Designing a nanobody against a deazaflavin-dependent nitroreductase

The starting design is a 113-residue nanobody modelled against a deazaflavin-dependent nitroreductase from Chloroflexota. All structures and binding effects here are computed, and only experiments could confirm them.

Target sequence: MKDLLIKWFMSVSSLLLRLSQGRIGSKLGTQTILILHTLGRKSGQDRAIPIAYFDYEGQYLIVASNWGREKNADWYLNLKKNPHATLEIKGKRIPVIAREAQGEEYHHWWKFAIERHPPYLDYQKMTTRHIPIMLFERVS

Starting nanobody: DVQLVESGGGLVQPGGSLRLSCAASESLSSLYRVAWYRQGPGEQRELVAVIRIFGFTTYADSVKGRFTISRDNAKNMVYLLMSNLRPEDTAVYYCNRRSDGPWGQGTQVTVSS

Co-folded model of the target and the binder:
Amino acid sequence: MKDLLIKWFMSVSSLLLRLSQGRIGSKLGTQTILILHTLGRKSGQDRAIPIAYFDYEGQYLIVASNWGREKNADWYLNLKKNPHATLEIKGKRIPVIAREAQGEEYHHWWKFAIERHPPYLDYQKMTTRHIPIMLFERVS
Amino acid sequence: DVQLVESGGGLVQPGGSLRLSCAASESLSSLYRVAWYRQGPGEQRELVAVIRIFGFTTYADSVKGRFTISRDNAKNMVYLLMSNLRPEDTAVYYCNRRSDGPWGQGTQVTVSS
Repeated sequence: MKDLLIKWFMSVSSLLLRLSQGRIGSKLGTQTILILHTLGRKSGQDRAIPIAYFDYEGQYLIVASNWGREKNADWYLNLKKNPHATLEIKGKRIPVIAREAQGEEYHHWWKFAIERHPPYLDYQKMTTRHIPIMLFERVS
Repeated sequence: DVQLVESGGGLVQPGGSLRLSCAASESLSSLYRVAWYRQGPGEQRELVAVIRIFGFTTYADSVKGRFTISRDNAKNMVYLLMSNLRPEDTAVYYCNRRSDGPWGQGTQVTVSS
């Protein structure tokens, strides 16, 4: 039930963002939302999902919490195979390259993320999985 | 506010090498990242390389294996060592802590025979 509701919500949110050129559905509570475009690791097709992000001085980051589930999200796995992606923010498509934060850099950005969105602490308690943080550098 | 100033550009033959410098007005260790971007004639500005605190780097696919970004915190300098230069590397090169500006004057690199 919860998974179907989440999938429905993500589909509607993505549609609203696309139709409004990023004006509707670009915020969810205190978080800002973009559309992440990845290349499907099996299909080779464009995959687009709405997702919360942070912007810090031209670097974007996305916490791969997958709502506290034990499985990593498909978008995360797609980026591990092909790190080239596109962020769609307010109708603008931004080509980016992804990298997974590791070591001290991970701890730096985890602290940043929980200071701005404390519920990530609850997601970490809900799963035994390490919650990845993906960093995105704007290519152009 | 930290100021970053580019230098070290010039005219180089194909296959040659050049080292660009990015001088910081304050302690470099206080900056999370410094990046090199470039803009060729009639082209959009594009990422070349990034260096971050803790030593993590990112390179554009077009320069991997040829360019090396490094930092010297004691001198407050970030360097871009460019090797095996090609005509398509011709551009104005900028260093910046941000991806969206403001941009300095940059330093011109021209690769031509």

Numbering is sequential along each chain, with no antibody scheme. In the binder's CDR1, Tyr32 lies against target Gln59, His108 and Trp109, while Arg33 forms a salt bridge with target Glu137. In CDR2, Val50 and Arg52 meet that same glutamate, and Phe54 and Phe56 rest around the target's helical Glu105. CDR3 reaches target Glu57, Gly58 and Arg138, and the framework meets target His84 and Val139.

1. Problem: What follows from swapping binder Gly101 to Leu? Solution: Predicted affinity falls. This CDR3 glycine has no lasting target contact, and the candidate cannot be placed reliably, so contacts do not explain the loss.

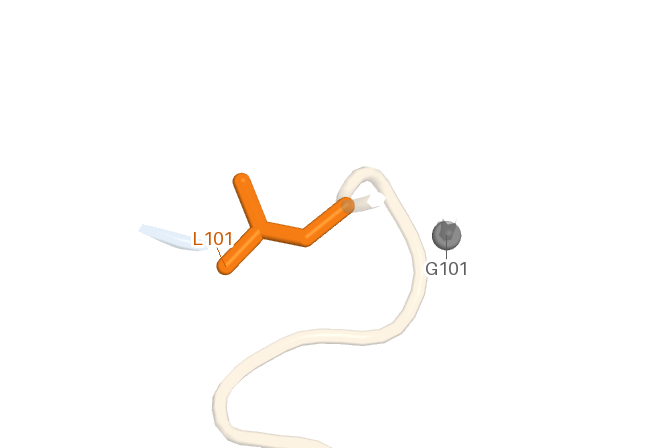
Gly101 to Leu is overlaid on the earlier pose, with the old residue gray and the new orange; target residues, blue in close-ups, are too distant to appear. Each close-up shows one of several predicted models, with close polar atoms joined by dashes; the text counts only contacts that most of the models share.

2. Problem: How does the binder fare with Arg52 to Tyr and Arg98 to Gly? Solution: Predicted binding is weaker. Arg52 forms a salt bridge with target Glu137 and a hydrogen bond with target Gln59, while Arg98 in CDR3 leans on target Glu57. The candidate has no dependable pose, and either swap could be responsible.

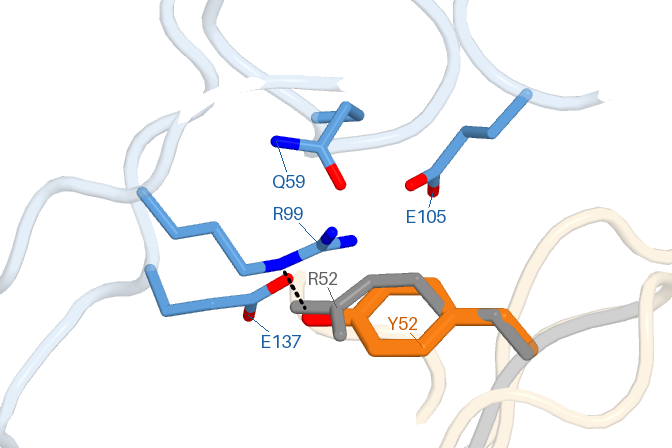
Arg52 to Tyr is shown with target Gln59, Arg99, Glu105 and Glu137.

3. Problem: What does Tyr59 to His do in CDR2? Solution: It is predicted to be neutral and is not kept. Tyrosine only grazes target Ile97, and histidine makes no steady contact, suggesting a peripheral position. Binder Tyr32 gains packing against target Tyr56 without evident benefit.

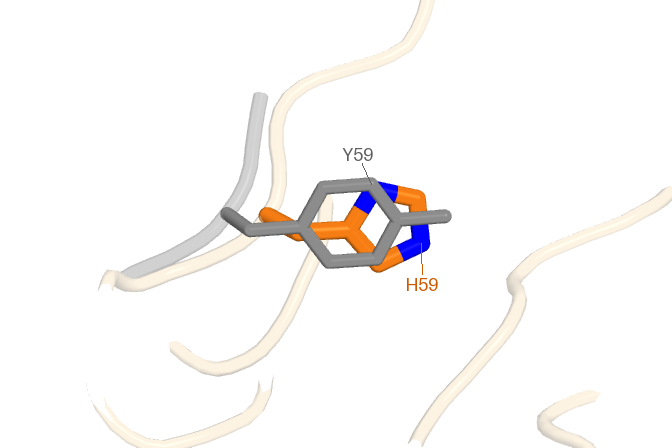
Tyr59 to His is shown with no target residue near enough to draw.

4. Problem: What if CDR2 takes Phe54 to His and Thr57 to Trp? Solution: Predicted affinity is about unchanged, so the starting design stays. Phe54 packs against target Glu104 and Glu105, whereas histidine just brushes Glu104. Position 57 loses its faint touch on target Arg99, and binder Tyr32 stops packing against target Gln59. Histidine's flat ring may be a passable substitute, though the second swap clouds that inference.

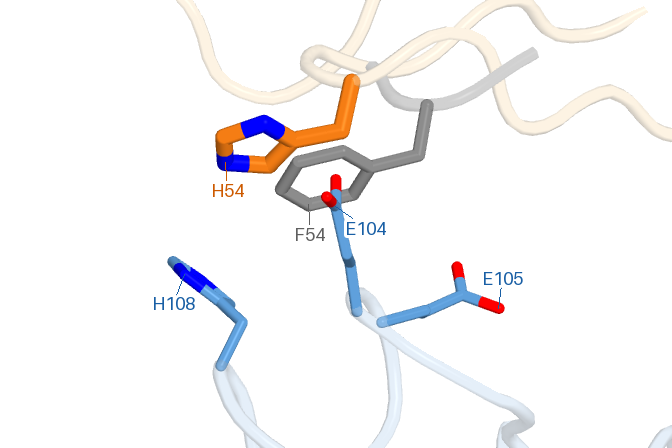
Phe54 to His appears beside target Glu104, Glu105 and His108.

5. Problem: How does binder Phe54 to Leu fare alone? Solution: The swap is predicted to be deleterious. No reliable pose emerges. Leucine is hydrophobic but branched, so the packing against target Glu104 and Glu105 may depend on a flat ring.

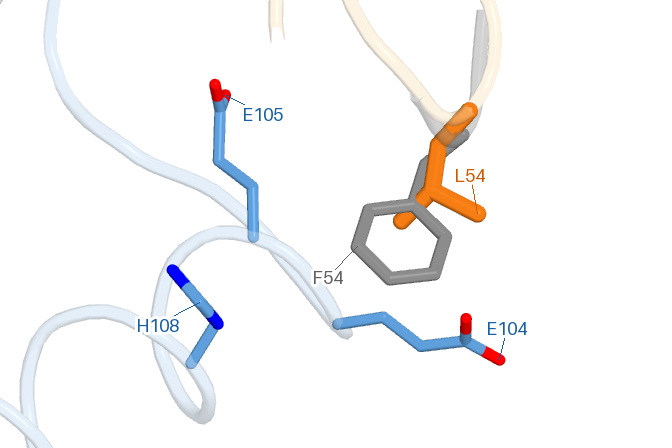
Phe54 to Leu appears beside target Glu104, Glu105 and His108.

6. Problem: What comes of Phe56 to Gly in CDR2? Solution: Predicted affinity rises, making this the best design so far. Packing against target Gln102 and Glu105 disappears with the ring, but binder Phe54 now also reaches target His108. Less bulk, or a more flexible backbone, may let Phe54 settle against the helix.

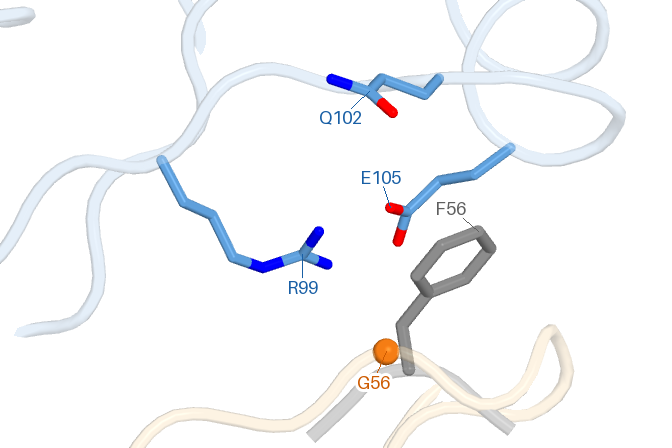
Phe56 to Gly is drawn with target Arg99, Gln102 and Glu105.

7. Problem: What is the effect of Ala35 to Leu in CDR1 with Ile53 to Arg in CDR2? Solution: Predicted binding is much stronger, and both swaps carry forward. Neither old residue makes a steady contact, and the new ones touch only lightly, Leu35 at target Glu137 and Arg53 at target His108. Elsewhere, binder Tyr32 gains packing against target Tyr56 and a hydrogen bond to target Arg99. Binder Arg33 gains a hydrogen bond to the backbone of target Glu57, while binder Arg52 stops packing against target Glu137. The benefit may come from better seating of CDR1, but neither swap can be credited alone.

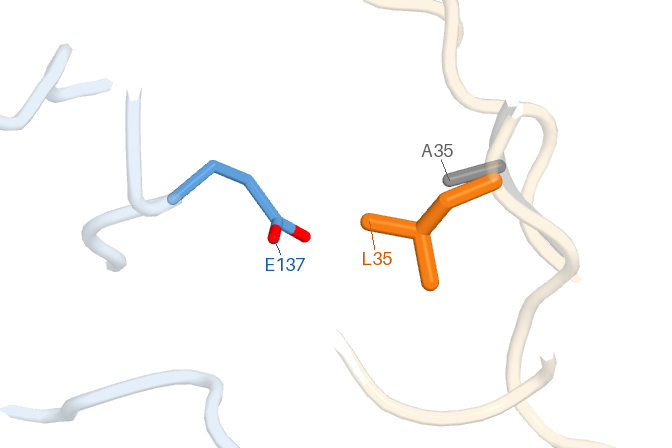
Ala35 to Leu is drawn with target Glu137.

8. Problem: What happens with binder Phe54 to Gly? Solution: Predicted affinity falls sharply, and the pose becomes uncertain. In the best design so far, the ring covers target Glu104, Glu105 and His108. Glycine has no side chain to replace it, which probably costs the binder a hold on the helix.

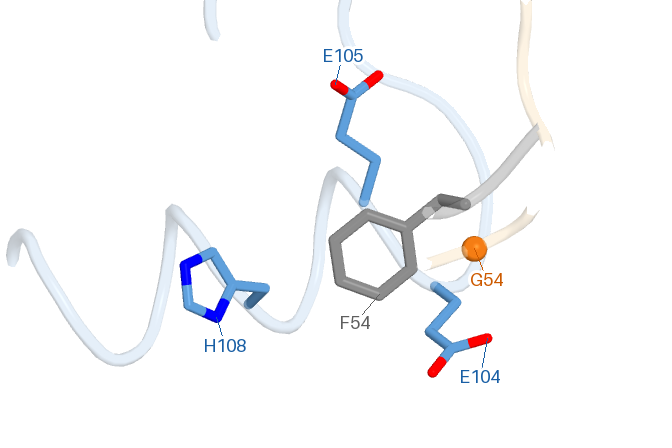
Phe54 to Gly is shown with target Glu104, Glu105 and His108.

9. Problem: How does binder Leu35 to Trp compare? Solution: It is predicted to be strongly deleterious. Leucine only just reaches target Glu137, and the tryptophan candidate cannot be positioned with confidence. The large indole may crowd neighbouring residues at the interface.

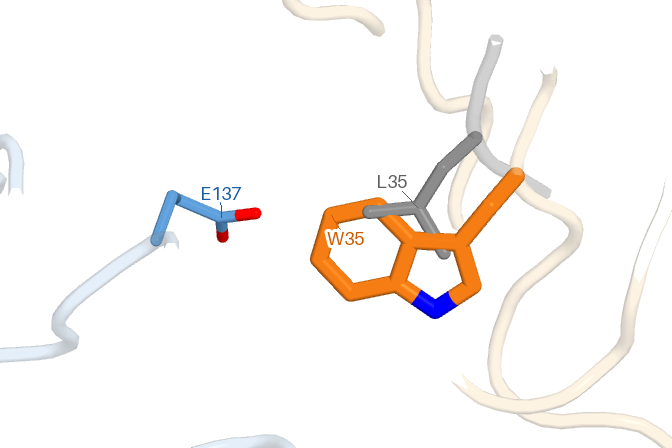
Leu35 to Trp appears near target Glu137.

10. Problem: What does Arg33 to Asn do in CDR1? Solution: Predicted binding is far weaker, with no trustworthy pose. Arginine lies along target Glu137, forms a salt bridge with it and hydrogen-bonds to the backbone of target Glu57. Short, neutral asparagine probably lacks both the reach and the charge to link these sites.

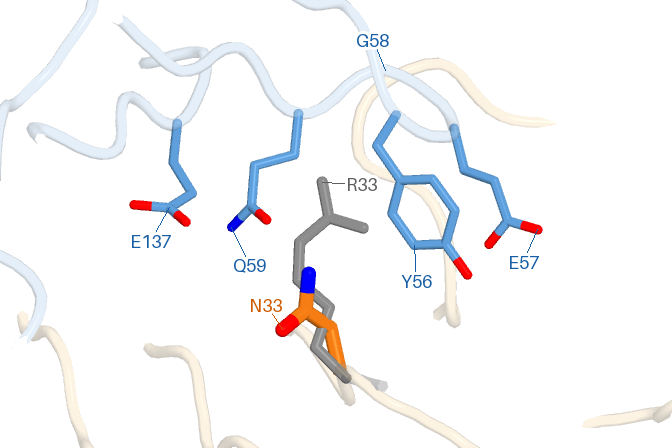
Arg33 to Asn is shown among target Tyr56, Glu57, Gly58, Gln59 and Glu137.

11. Problem: Where do Tyr32 to Ser and Val50 to Leu leave the binder? Solution: Predicted affinity falls steeply. Tyrosine packs against target Tyr56, Gln59, Glu105 and Trp109 and hydrogen-bonds to target Gln59, Arg99, Glu105 and Trp109. Serine merely skims target Tyr56 and Glu57. Leu50 preserves valine's packing against target Glu137, but binder Arg52 loses its salt bridge there, and binder Asp100 approaches the like-charged target Asp55. Losing the tyrosine's network is the likeliest cause, although that swap is not isolated.

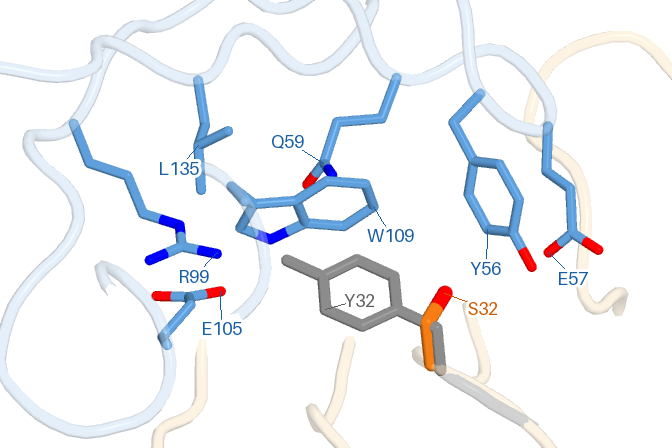
Tyr32 to Ser is drawn with target residues including Tyr56, Gln59, Glu105 and Trp109.

12. Problem: What results from pairing Phe54 to Leu with Thr58 to Ile in CDR2? Solution: The pair is predicted to be highly deleterious. Its placement is unresolved. Thr58 only grazes target Ile97 and Arg99, whereas Phe54 packs along the helix. The earlier loss with Leu54 alone points to the missing ring, though Ile58 may contribute.

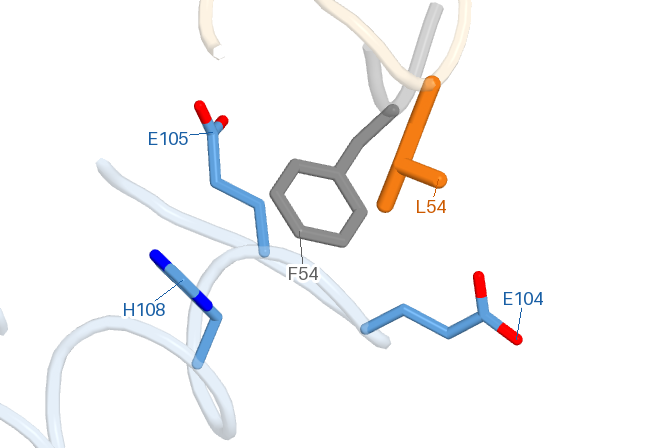
Phe54 to Leu is overlaid on the earlier pose beside target Glu104, Glu105 and His108.

13. Problem: How does Val50 to Asn fare in CDR2? Solution: Predicted binding is weaker. Asparagine trades valine's packing against target Glu137 for a hydrogen bond. Binder Arg33 shifts its packing from that glutamate to target Gln59, and binder Arg52 moves its salt bridge to target Glu105. The new bond apparently fails to repay the lost packing, perhaps because burying a polar amide means stripping away water.

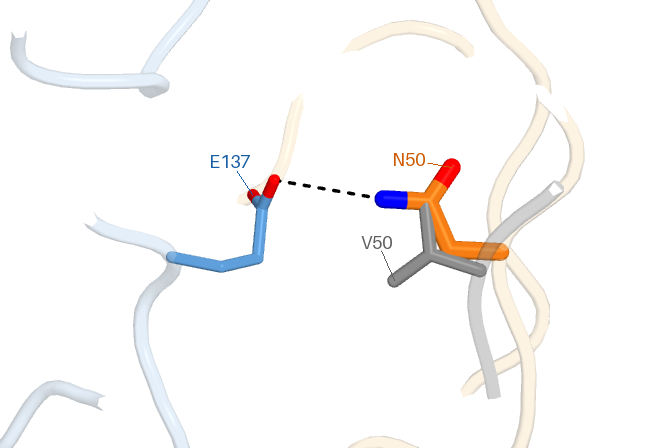
Val50 to Asn appears beside target Glu137.

14. Problem: What if the binder takes Tyr32 to Arg and Thr58 to His? Solution: Predicted affinity falls a long way, and no convincing pose is found. Arginine probably cannot reproduce tyrosine's ring packing and hydrogen bonds, and it could be repelled by target Arg99. Replacing Thr58, lightly in touch with target Ile97 and Arg99, may also play a part.

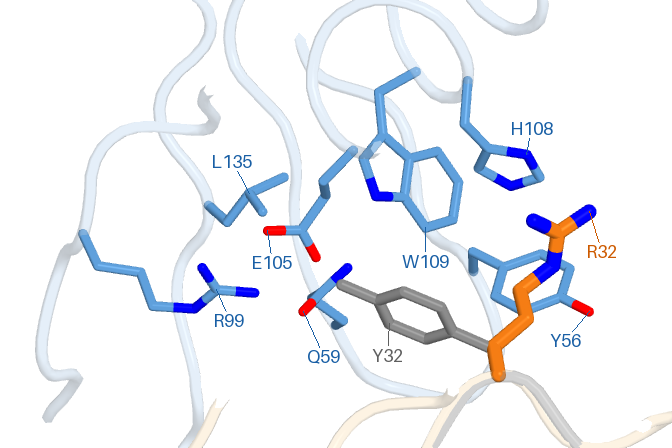
Tyr32 to Arg is shown with target residues including Tyr56, Gln59, Arg99, Glu105 and Trp109.

15. Problem: What follows from Arg52 to Ser in CDR2? Solution: The swap is predicted to be beneficial and is kept. Arginine forms a salt bridge with target Glu137 but also presses against the positively charged target Arg99. Serine instead hydrogen-bonds to target Glu105, while binder Arg33 gains packing against target Gln59 and binder Thr58 against target Ile97. Relief from repulsion and crowding plausibly outweighs the lost bridge. The earlier tyrosine also removes the charge, but it is bulky and comes with a second swap.

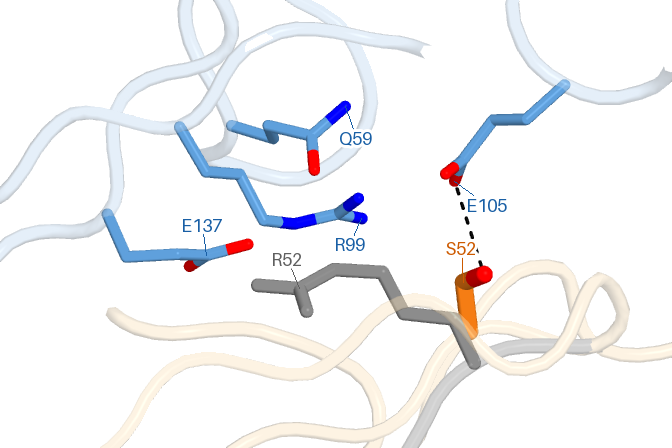
Arg52 to Ser is drawn with target Gln59, Arg99, Glu105 and Glu137.

16. Problem: What is the effect of binder Leu35 to Pro? Solution: Predicted affinity falls, so leucine stays. The light touch on target Glu137 vanishes, although binder Thr58 now packs there. Binder Tyr32 loses its packing against target Tyr56 and Glu105 and its hydrogen bond to target Gln59. Proline constrains the backbone and lacks an amide hydrogen, so it may disturb how CDR1 presents the tyrosine.

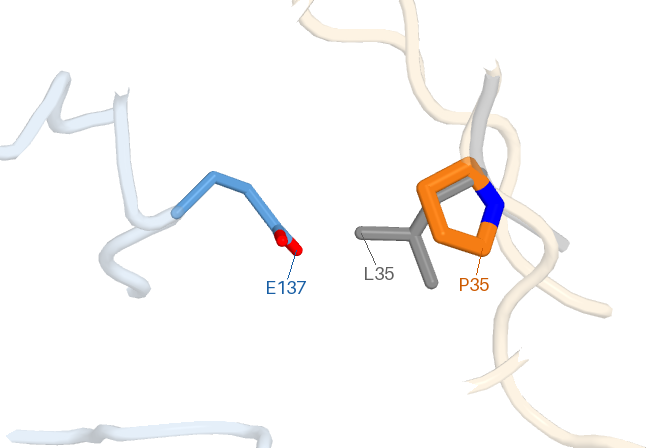
Leu35 to Pro appears near target Glu137.

The best design overall combines Ala35 to Leu, Arg52 to Ser, Ile53 to Arg and Phe56 to Gly. Its predicted binding is much stronger than the starting design's, and its interface is modelled with confidence.

Final nanobody: DVQLVESGGGLVQPGGSLRLSCAASESLSSLYRVLWYRQGPGEQRELVAVISRFGGTTYADSVKGRFTISRDNAKNMVYLLMSNLRPEDTAVYYCNRRSDGPWGQGTQVTVSS

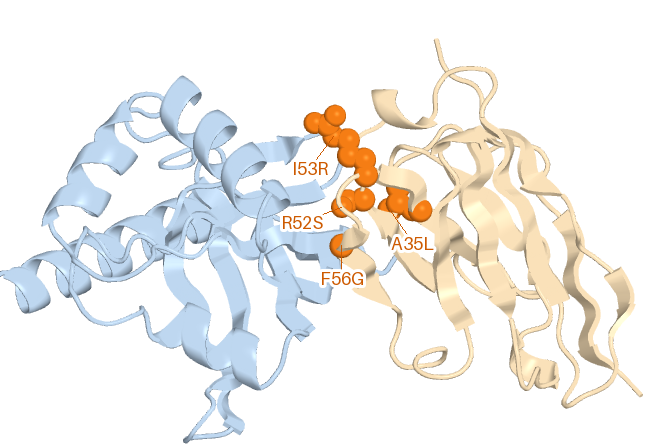
The final complex shows the target in pale blue and the binder in pale orange, with side chains that differ from the start as orange spheres.

Against this target, the predictions favor an interface built on binder Tyr32, Arg33 and Phe54. Position 32 suits a ring with a hydroxyl, packing and hydrogen-bonding among target Tyr56, Gln59, Arg99, Glu105 and Trp109, though it is only varied in paired swaps. Position 33 suits a long, positive side chain facing target Glu137, and position 54 an aromatic ring against the helix.

Around these, the predictions favor nonpolar valine at binder position 50, small polar serine at 52, glycine at 56, and Leu35 together with Arg53. Further contacts come from binder Tyr37, Leu47 and Asp61, which hydrogen-bond to target Arg138, Val139 and His84 respectively, and from CDR3, where Arg97 pairs with target Glu57. In the binder, they argue against removing the rings at 32 or 54, asparagine at 33 or 50, tryptophan or proline at 35, leucine at 101, and a bulky positive side chain beside target Arg99.